# Reading an antibody interface on a bacterial ABM domain

The target is a bacterial ABM domain-containing protein. The site spans a helical face rich in charged side chains and neighboring strands that mix arginines with hydrophobic residues.

Target sequence: MSQFAIFVTIKLKPGNTDAFRALILENAEAAIRDEEVCQQFQVLNDESDPDTFFFYEVYTDAAGLDKHRETPHYQKYIAASDAMIADRNIQRCTLDAVNLKG

The binder is an antibody Fv, numbered sequentially along each chain.

Starting design: VH: QVQLVQSGAEVKKPGASVKVSCKAFGYGLTFAIIHWVRQAPGQGLEWVGWIELGKGETNYAQKFQGRVTMTRDTSISTAYMELSRLRSDDTAVYYCARGLGWDHDDTGLPYWGQGTMVTVSS VL: DIQMTQSPSSVSASVGDRVTIACRASQSISNQLNWYQQRPGKAPQLLIYAASNLKSGVPSRFSGSGSGTDFTLTINSLQPEDFATYYCQQGDEYPLTFGGGTKLEIK

Predicted starting complex, target first:
């Protein structure tokens, strides 16, 4: 049974990078700590554009994303960050392989 | 805390148009996808289309192409559905609904408005 | 368009009974099947998403199963408040489509 992944692109309105980073890192940490279904939550910041972030999130199945979106930490993140965001994109994926050192 | 509040009932004659509003409250409003679903009296549920509040992108069921227009006013977090050239078989309760997330592939609908009865009669 | 066929169209049962409602899709929708409860005069309420996942706040007596084309909603200990019409809905592709409904009557 293949896991489910999403790749999220966030483009911020100017002046919001540090505040947004704090919010998404808190959400990502809570997701890994508190949600059985959340297998990975990687937060990336574009080196050439600090107002652009990417998230790589892995769930046990697509319903895991729905469960994540019901959590208090997700709802807190969305409520605080919504006004900072100029654009969002999401790609929903089947996770074909995991290749990790160790 | 997510809530959808719709405009009141409408009575229309055949050939007229109706515009139903759906005001959204809660979190995640900037990019929310608002779906419209109707239910004729004693009948099942029929998807009409969706509008994305942020960019105004729309997707309509083929049955309604050319007669439905969905718009929004981002300043008041409100979606609108306008159905033109009404017929008696457009008599239905029109619901707006929203998913948990912000993308159109989030197709389970936990949040519904109270419904707006539109009656089309001569 | 994906056709959704529900059966039975109505069922009459007693409090405490186990009730099973079936939903069949005209093509595979993997697990992209949602179940709704609608009480008379009210909007639908989401019960189950992605075939088997109970929406937060829904009583545990409700459960869903299935994948591909065949899906089942089960109520394990029917309560008086479960009198309603139940709809399945596929979310695999647009247009979203619903089953014809199953009216559950409590004896």

Every structure and effect here is computed rather than measured, with outcomes drawn from comparing how predicted interfaces score. Each step modifies the working design, the best variant so far.

## Step 1: Heavy F31M and light Y49F/K55R

Problem: What do heavy F31M and light Y49F/K55R do together?

Solution: Predicted binding is about the same, so the working design stands. Heavy Met31 retains target Asp87 and Arg88 but loses Ile85 and Ala86. Light Phe49 gives up a hydrogen bond to target Glu70 and touches Lys67, while light Arg55 preserves the Glu70 salt bridge.

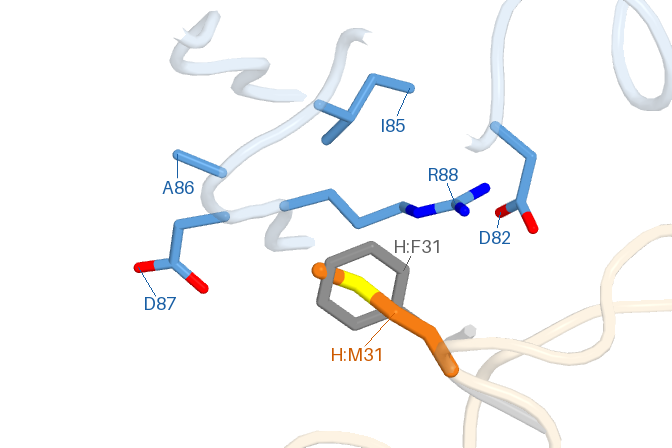
Heavy F31M, old side chain gray and new orange, with target Ile85, Ala86, Asp87 and Arg88 in blue. The close-ups each come from a single predicted structure, whose polar contacts are dashed; the description keeps to bonds found in a majority of the models.

## Step 2: Heavy D106S

Problem: How does heavy D106S, in CDR-H3, fare?

Solution: It scores above the working design and is kept. Heavy Asp106 forms a salt bridge with target Arg69 but sits near the negative Asp66. Serine hydrogen-bonds to Asp66 instead, and relief of that repulsion probably outweighs the lost bridge.

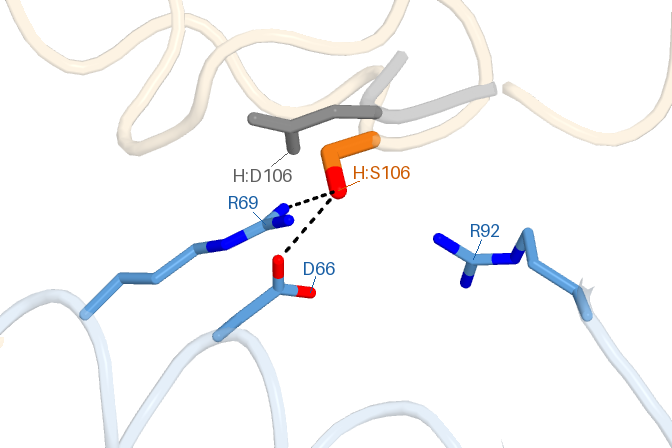
Heavy D106S with target Asp66, Arg69 and Arg92.

## Step 3: Heavy T30Y/G101D and light S56N

Problem: What follows from heavy T30Y/G101D with light S56N?

Solution: Predicted binding is far weaker, and the set is dropped. Heavy Tyr30 loses threonine's hydrogen bonds to target Asp82. Heavy Asp101 pairs with target Arg69 but brings negative charge near Asp66, while light Asn56 keeps a backbone hydrogen bond to target Glu70. Either heavy substitution could be responsible.

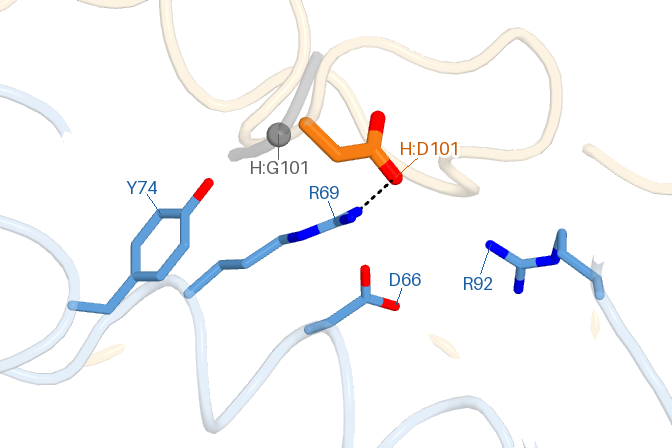
Heavy G101D with target Asp66 and Arg69.

## Step 4: Heavy G101Y

Problem: What does heavy G101Y do alone in CDR-H3?

Solution: It scores far below the working design, so glycine stays. Heavy Gly101 only grazes target Arg69, and the tyrosine variant cannot be placed reliably. The loop may need glycine's small size or flexibility, though no contacts confirm this.

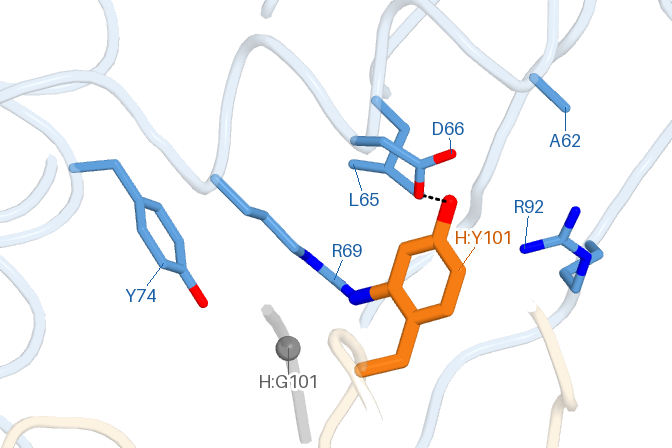
Heavy G101Y with target Leu65, Asp66 and Arg69.

## Step 5: Heavy L29R/D103V and light N53E

Problem: Do heavy L29R/D103V and light N53E help or hurt?

Solution: They are expected to hurt greatly and are discarded. Valine cannot form heavy Asp103's salt bridges to target Arg69 and Arg92, a plausible cost. Light Asn53, which bonds to target Lys67, is also replaced, and the new pose is too uncertain to assign blame.

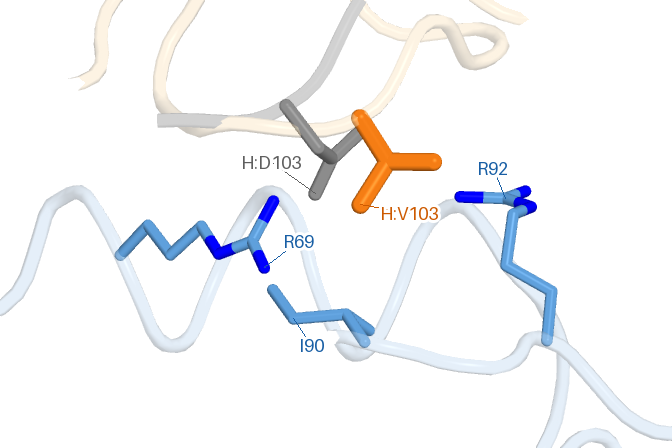
Heavy D103V with target Arg69, Ile90 and Arg92.

## Step 6: Heavy Y27R

Problem: How does CDR-H1 respond to heavy Y27R?

Solution: Predicted binding is weaker, so tyrosine remains. Both side chains hydrogen-bond to target Gln75 and lie against Ile78 and Ala79, leaving the difference unexplained by contacts. An aromatic ring may suit this partly hydrophobic patch better.

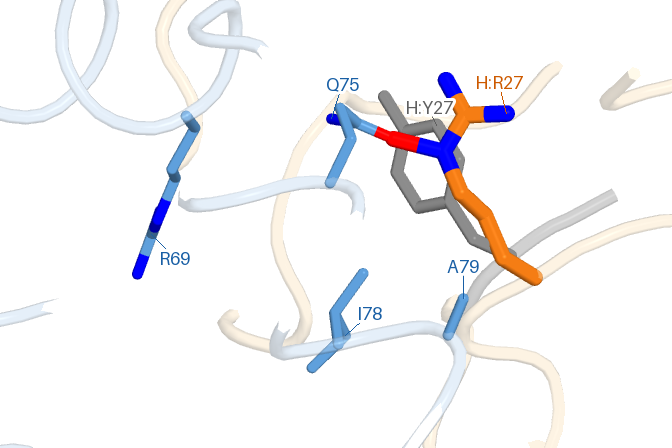
Heavy Y27R with target Gln75, Ile78 and Ala79.

## Step 7: Heavy L100N

Problem: What happens when heavy L100N puts an amide in CDR-H3?

Solution: The variant is far inferior by the score and is set aside. Heavy Leu100 rests against target Asp66 and Glu70, whereas asparagine meets Arg69 instead. Light Tyr49 also loses touch with target Lys67, suggesting a looser fit along the helix.

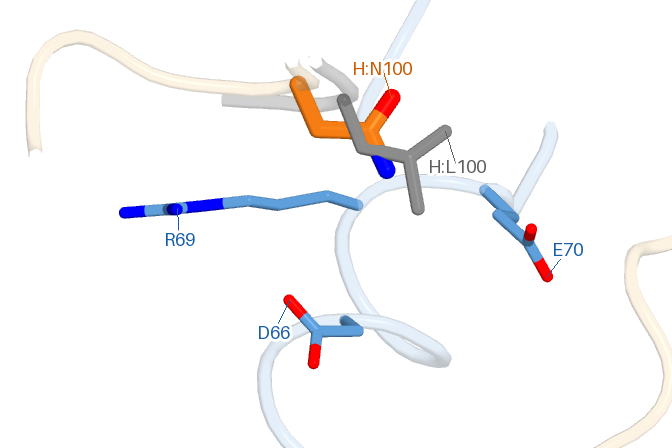
Heavy L100N with target Asp66, Arg69 and Glu70.

## Step 8: Heavy K55G

Problem: What is the effect of heavy K55G in CDR-H2?

Solution: It is expected to hurt, and lysine is retained. Heavy Lys55 makes a salt bridge with target Asp87, while glycine has no lasting contact. Losing that charge pair is the likely cost.

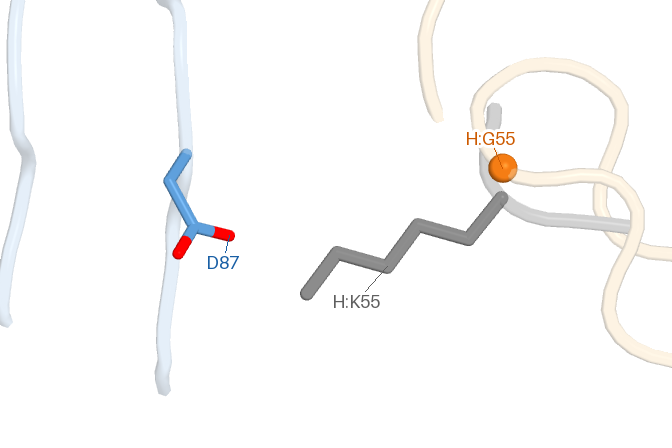
Heavy K55G with target Asp87.

## Step 9: Heavy G101Q/D105Q/Y111Q

Problem: How does CDR-H3 take heavy G101Q/D105Q/Y111Q?

Solution: Predicted binding is much weaker, and none is kept. Heavy Gln101 hydrogen-bonds to target Asp66 and Arg69, heavy Gln105 still meets target Arg92, and heavy Gln111 makes no stable contact. Meanwhile, heavy Asp103 loses its bridge to target Arg69, and heavy Leu100 leaves target Glu70. The new bonds may displace more valuable interactions.

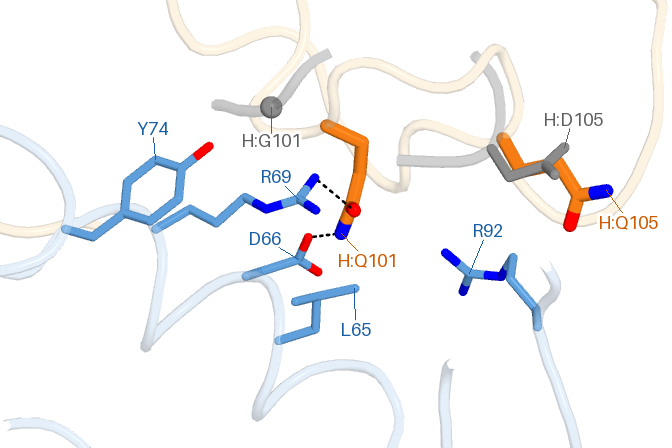
Heavy G101Q/D105Q with target Asp66, Arg69 and Arg92.

## Step 10: Heavy S106A

Problem: Where does heavy S106A rank?

Solution: It scores below the working design, which keeps serine. Alanine lacks the hydroxyl that bonds to target Asp66. This suggests that heavy Ser106 contributes a useful bond beyond simply being uncharged.

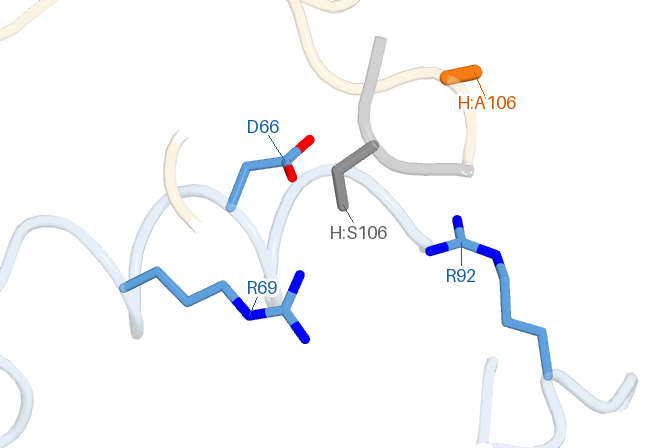
Heavy S106A with target Asp66, Arg69 and Arg92.

## Step 11: Heavy D105Y

Problem: What does an aromatic ring bring in heavy D105Y?

Solution: The score is essentially level, so nothing is carried forward. Tyrosine touches target Ile90 as well as Arg92, but heavy Asp103 loses its salt bridge to that arginine. Gain and loss may cancel.

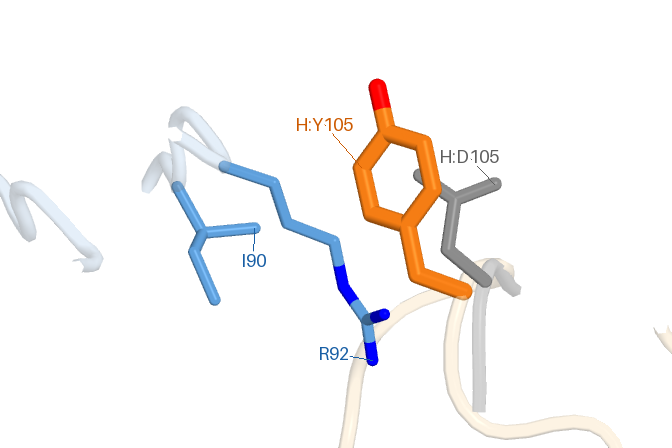
Heavy D105Y with target Ile90 and Arg92.

## Step 12: Heavy F31M

Problem: How does heavy F31M behave by itself?

Solution: Predicted binding is about unchanged, and phenylalanine stays. Methionine loses target Ile85 while holding Asp87 and Arg88. Neighboring heavy Thr30 gains a hydrogen bond to target Arg88, perhaps compensating.

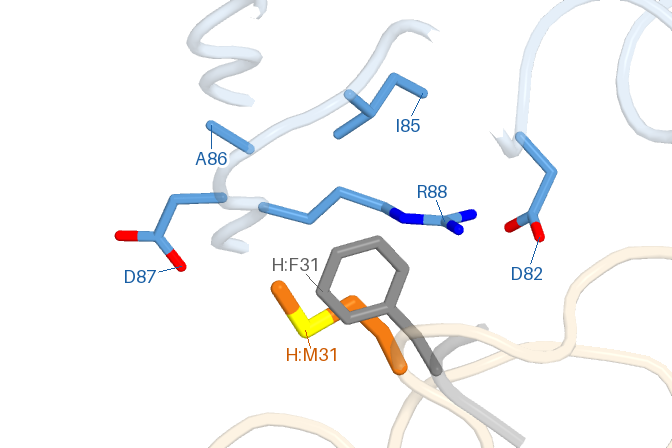
Heavy F31M with target Ile85, Asp87 and Arg88.

## Step 13: Heavy L100V

Problem: What comes of a shorter hydrophobic side chain, heavy L100V?

Solution: It scores far below leucine and is rejected. Like asparagine, valine trades target Asp66 and Glu70 for Arg69. Light Tyr49 and Ser56 also lose their hydrogen bonds to target Glu70. Leucine's shape appears to matter along with its hydrophobicity.

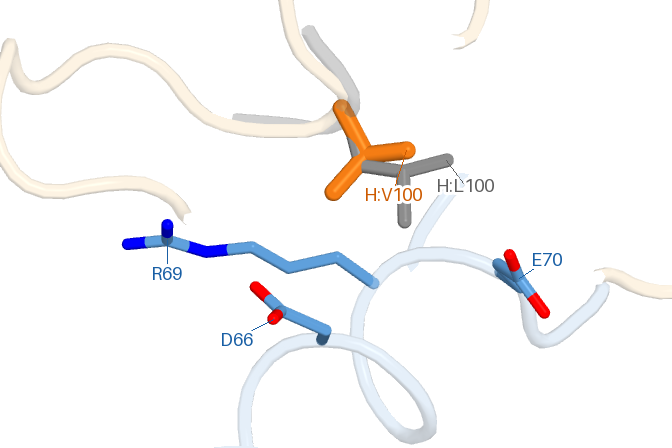
Heavy L100V with target Asp66, Arg69 and Glu70.

## Step 14: Heavy L29V/D105G and light K55L

Problem: What results from heavy L29V/D105G plus light K55L?

Solution: Predicted binding is stronger, and this becomes the working design. Heavy Val29, like leucine, only brushes target Asp82. Heavy Gly105 largely withdraws from target Arg92, and light Leu55 lies against target Glu70 as lysine does. These contacts do not explain the gain, and no substitution can be credited alone.

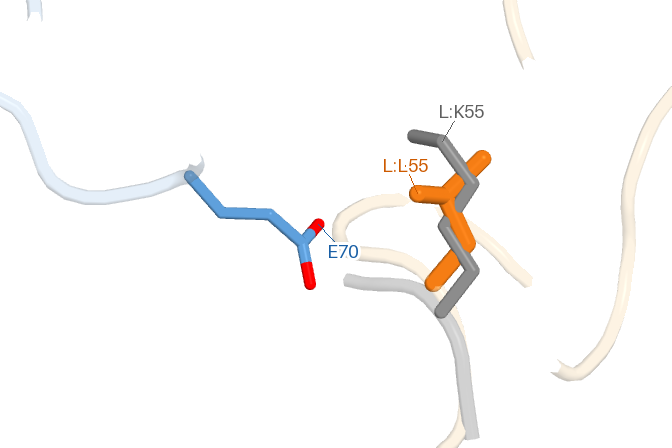
Light K55L with target Glu70.

## Step 15: Light N53D

Problem: How does an added charge in CDR-L2, light N53D, fare?

Solution: It is inferior by the score, so asparagine stays. A hydrogen bond to target Lys67 becomes a salt bridge. That sounds attractive, but the pairing may not repay the cost of stripping water from a carboxylate.

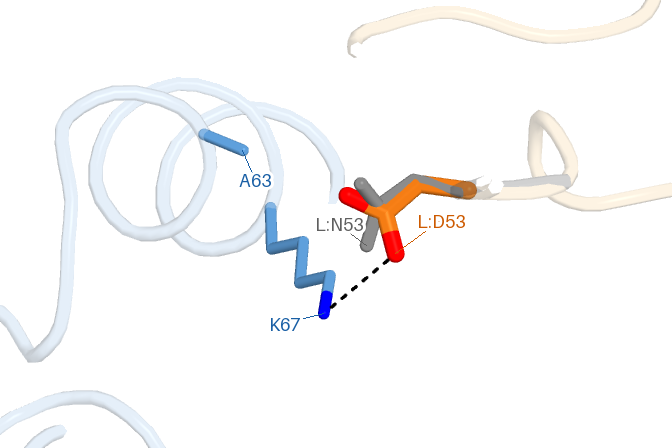
Light N53D with target Ala63 and Lys67.

## Step 16: Heavy G108N

Problem: What happens when heavy G108N adds a side chain to CDR-H3?

Solution: It is expected to help and is adopted. Glycine has no persistent contact, whereas asparagine hydrogen-bonds to target Asp66. Light Tyr49 also gains a bond to the backbone of target Lys67. A neutral donor again seems to suit Asp66.

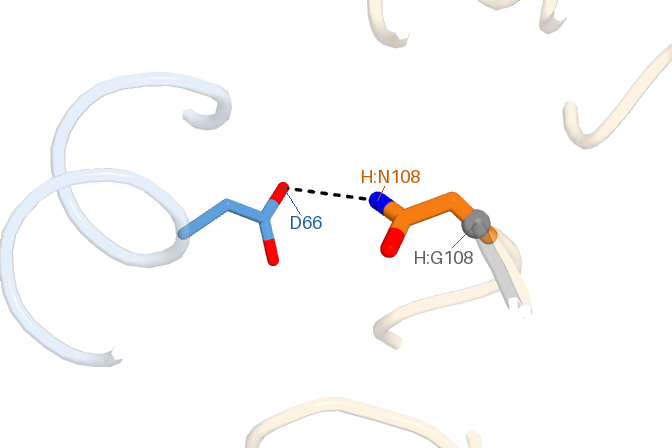
Heavy G108N with target Asp66.

## Step 17: Heavy F31L/L100P and light N53P

Problem: Where do heavy F31L/L100P and light N53P leave the design?

Solution: Predicted binding is far weaker, so they are dropped. Heavy Leu31 retains only target Arg88, heavy Pro100 retains only target Asp66, and light Pro53 loses target Lys67. The prolines may also distort their loops, but the individual costs cannot be separated.

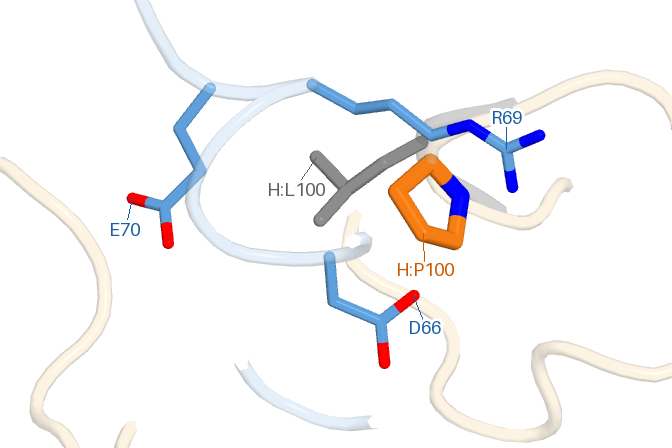
Heavy L100P with target Asp66, Arg69 and Glu70.

## Step 18: Heavy W102L

Problem: What does heavy W102L do in CDR-H3?

Solution: It scores below the working design, and tryptophan stays. Heavy Trp102 covers target Val8, Arg88, Asn89 and Ile90, while leucine reaches only Ile78 and Arg88. Heavy Ser106 also loses its bond to target Asp66. The broad ring probably fits the strand surface better.

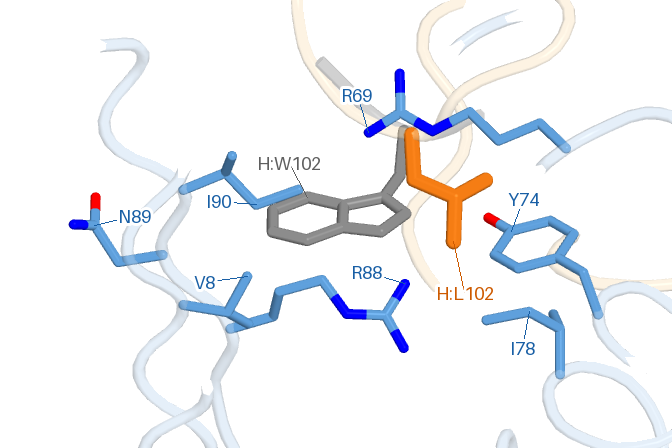
Heavy W102L with target Val8, Ile78, Arg88, Asn89 and Ile90.

## The resulting design

The best design comes from step 16 and carries heavy L29V/D105G/D106S/G108N and light K55L. Its predicted binding is far stronger than the starting design's, and its interface is modelled with confidence.

Final design: VH: QVQLVQSGAEVKKPGASVKVSCKAFGYGVTFAIIHWVRQAPGQGLEWVGWIELGKGETNYAQKFQGRVTMTRDTSISTAYMELSRLRSDDTAVYYCARGLGWDHGSTNLPYWGQGTMVTVSS VL: DIQMTQSPSSVSASVGDRVTIACRASQSISNQLNWYQQRPGKAPQLLIYAASNLLSGVPSRFSGSGSGTDFTLTINSLQPEDFATYYCQQGDEYPLTFGGGTKLEIK

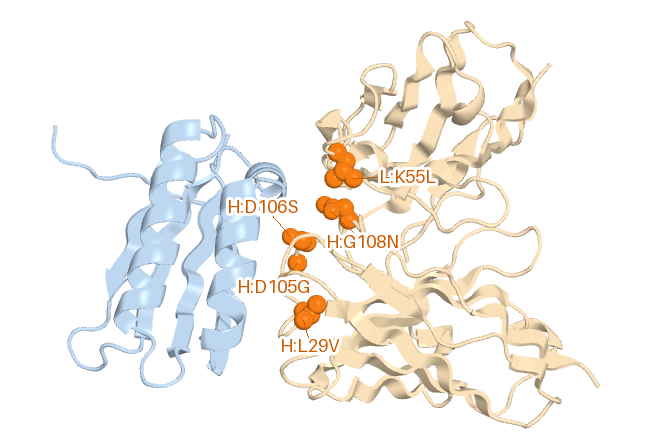
The whole complex, target pale blue and binder pale orange, with side chains that differ from the start as orange spheres.

## What this target wants

On the helical face, the predictions favor neutral hydrogen-bond donors: heavy Ser106 and Asn108 for target Asp66, and light Asn53 for target Lys67. They also favor heavy Leu100 across target Asp66, Arg69 and Glu70, and aromatic heavy Tyr27 against target Gln75, Ile78 and Ala79. Light Tyr49, Leu55 and Ser56 surround target Glu70.

On the strands, they favor the large ring of heavy Trp102 and a positive heavy Lys55 opposite target Asp87. Acidic heavy Asp103, bridging target Arg69 and Arg92, and heavy Thr30, bonded to target Asp82, look worth preserving, though neither is varied alone. Heavy positions 31 and 105 are more forgiving, accepting methionine and tyrosine respectively.

The predictions argue against negative charge beside target Asp66, replacing heavy Leu100, or enlarging heavy Gly101. An added salt bridge does not ensure a better score, so each new contact should be weighed against the ones it displaces.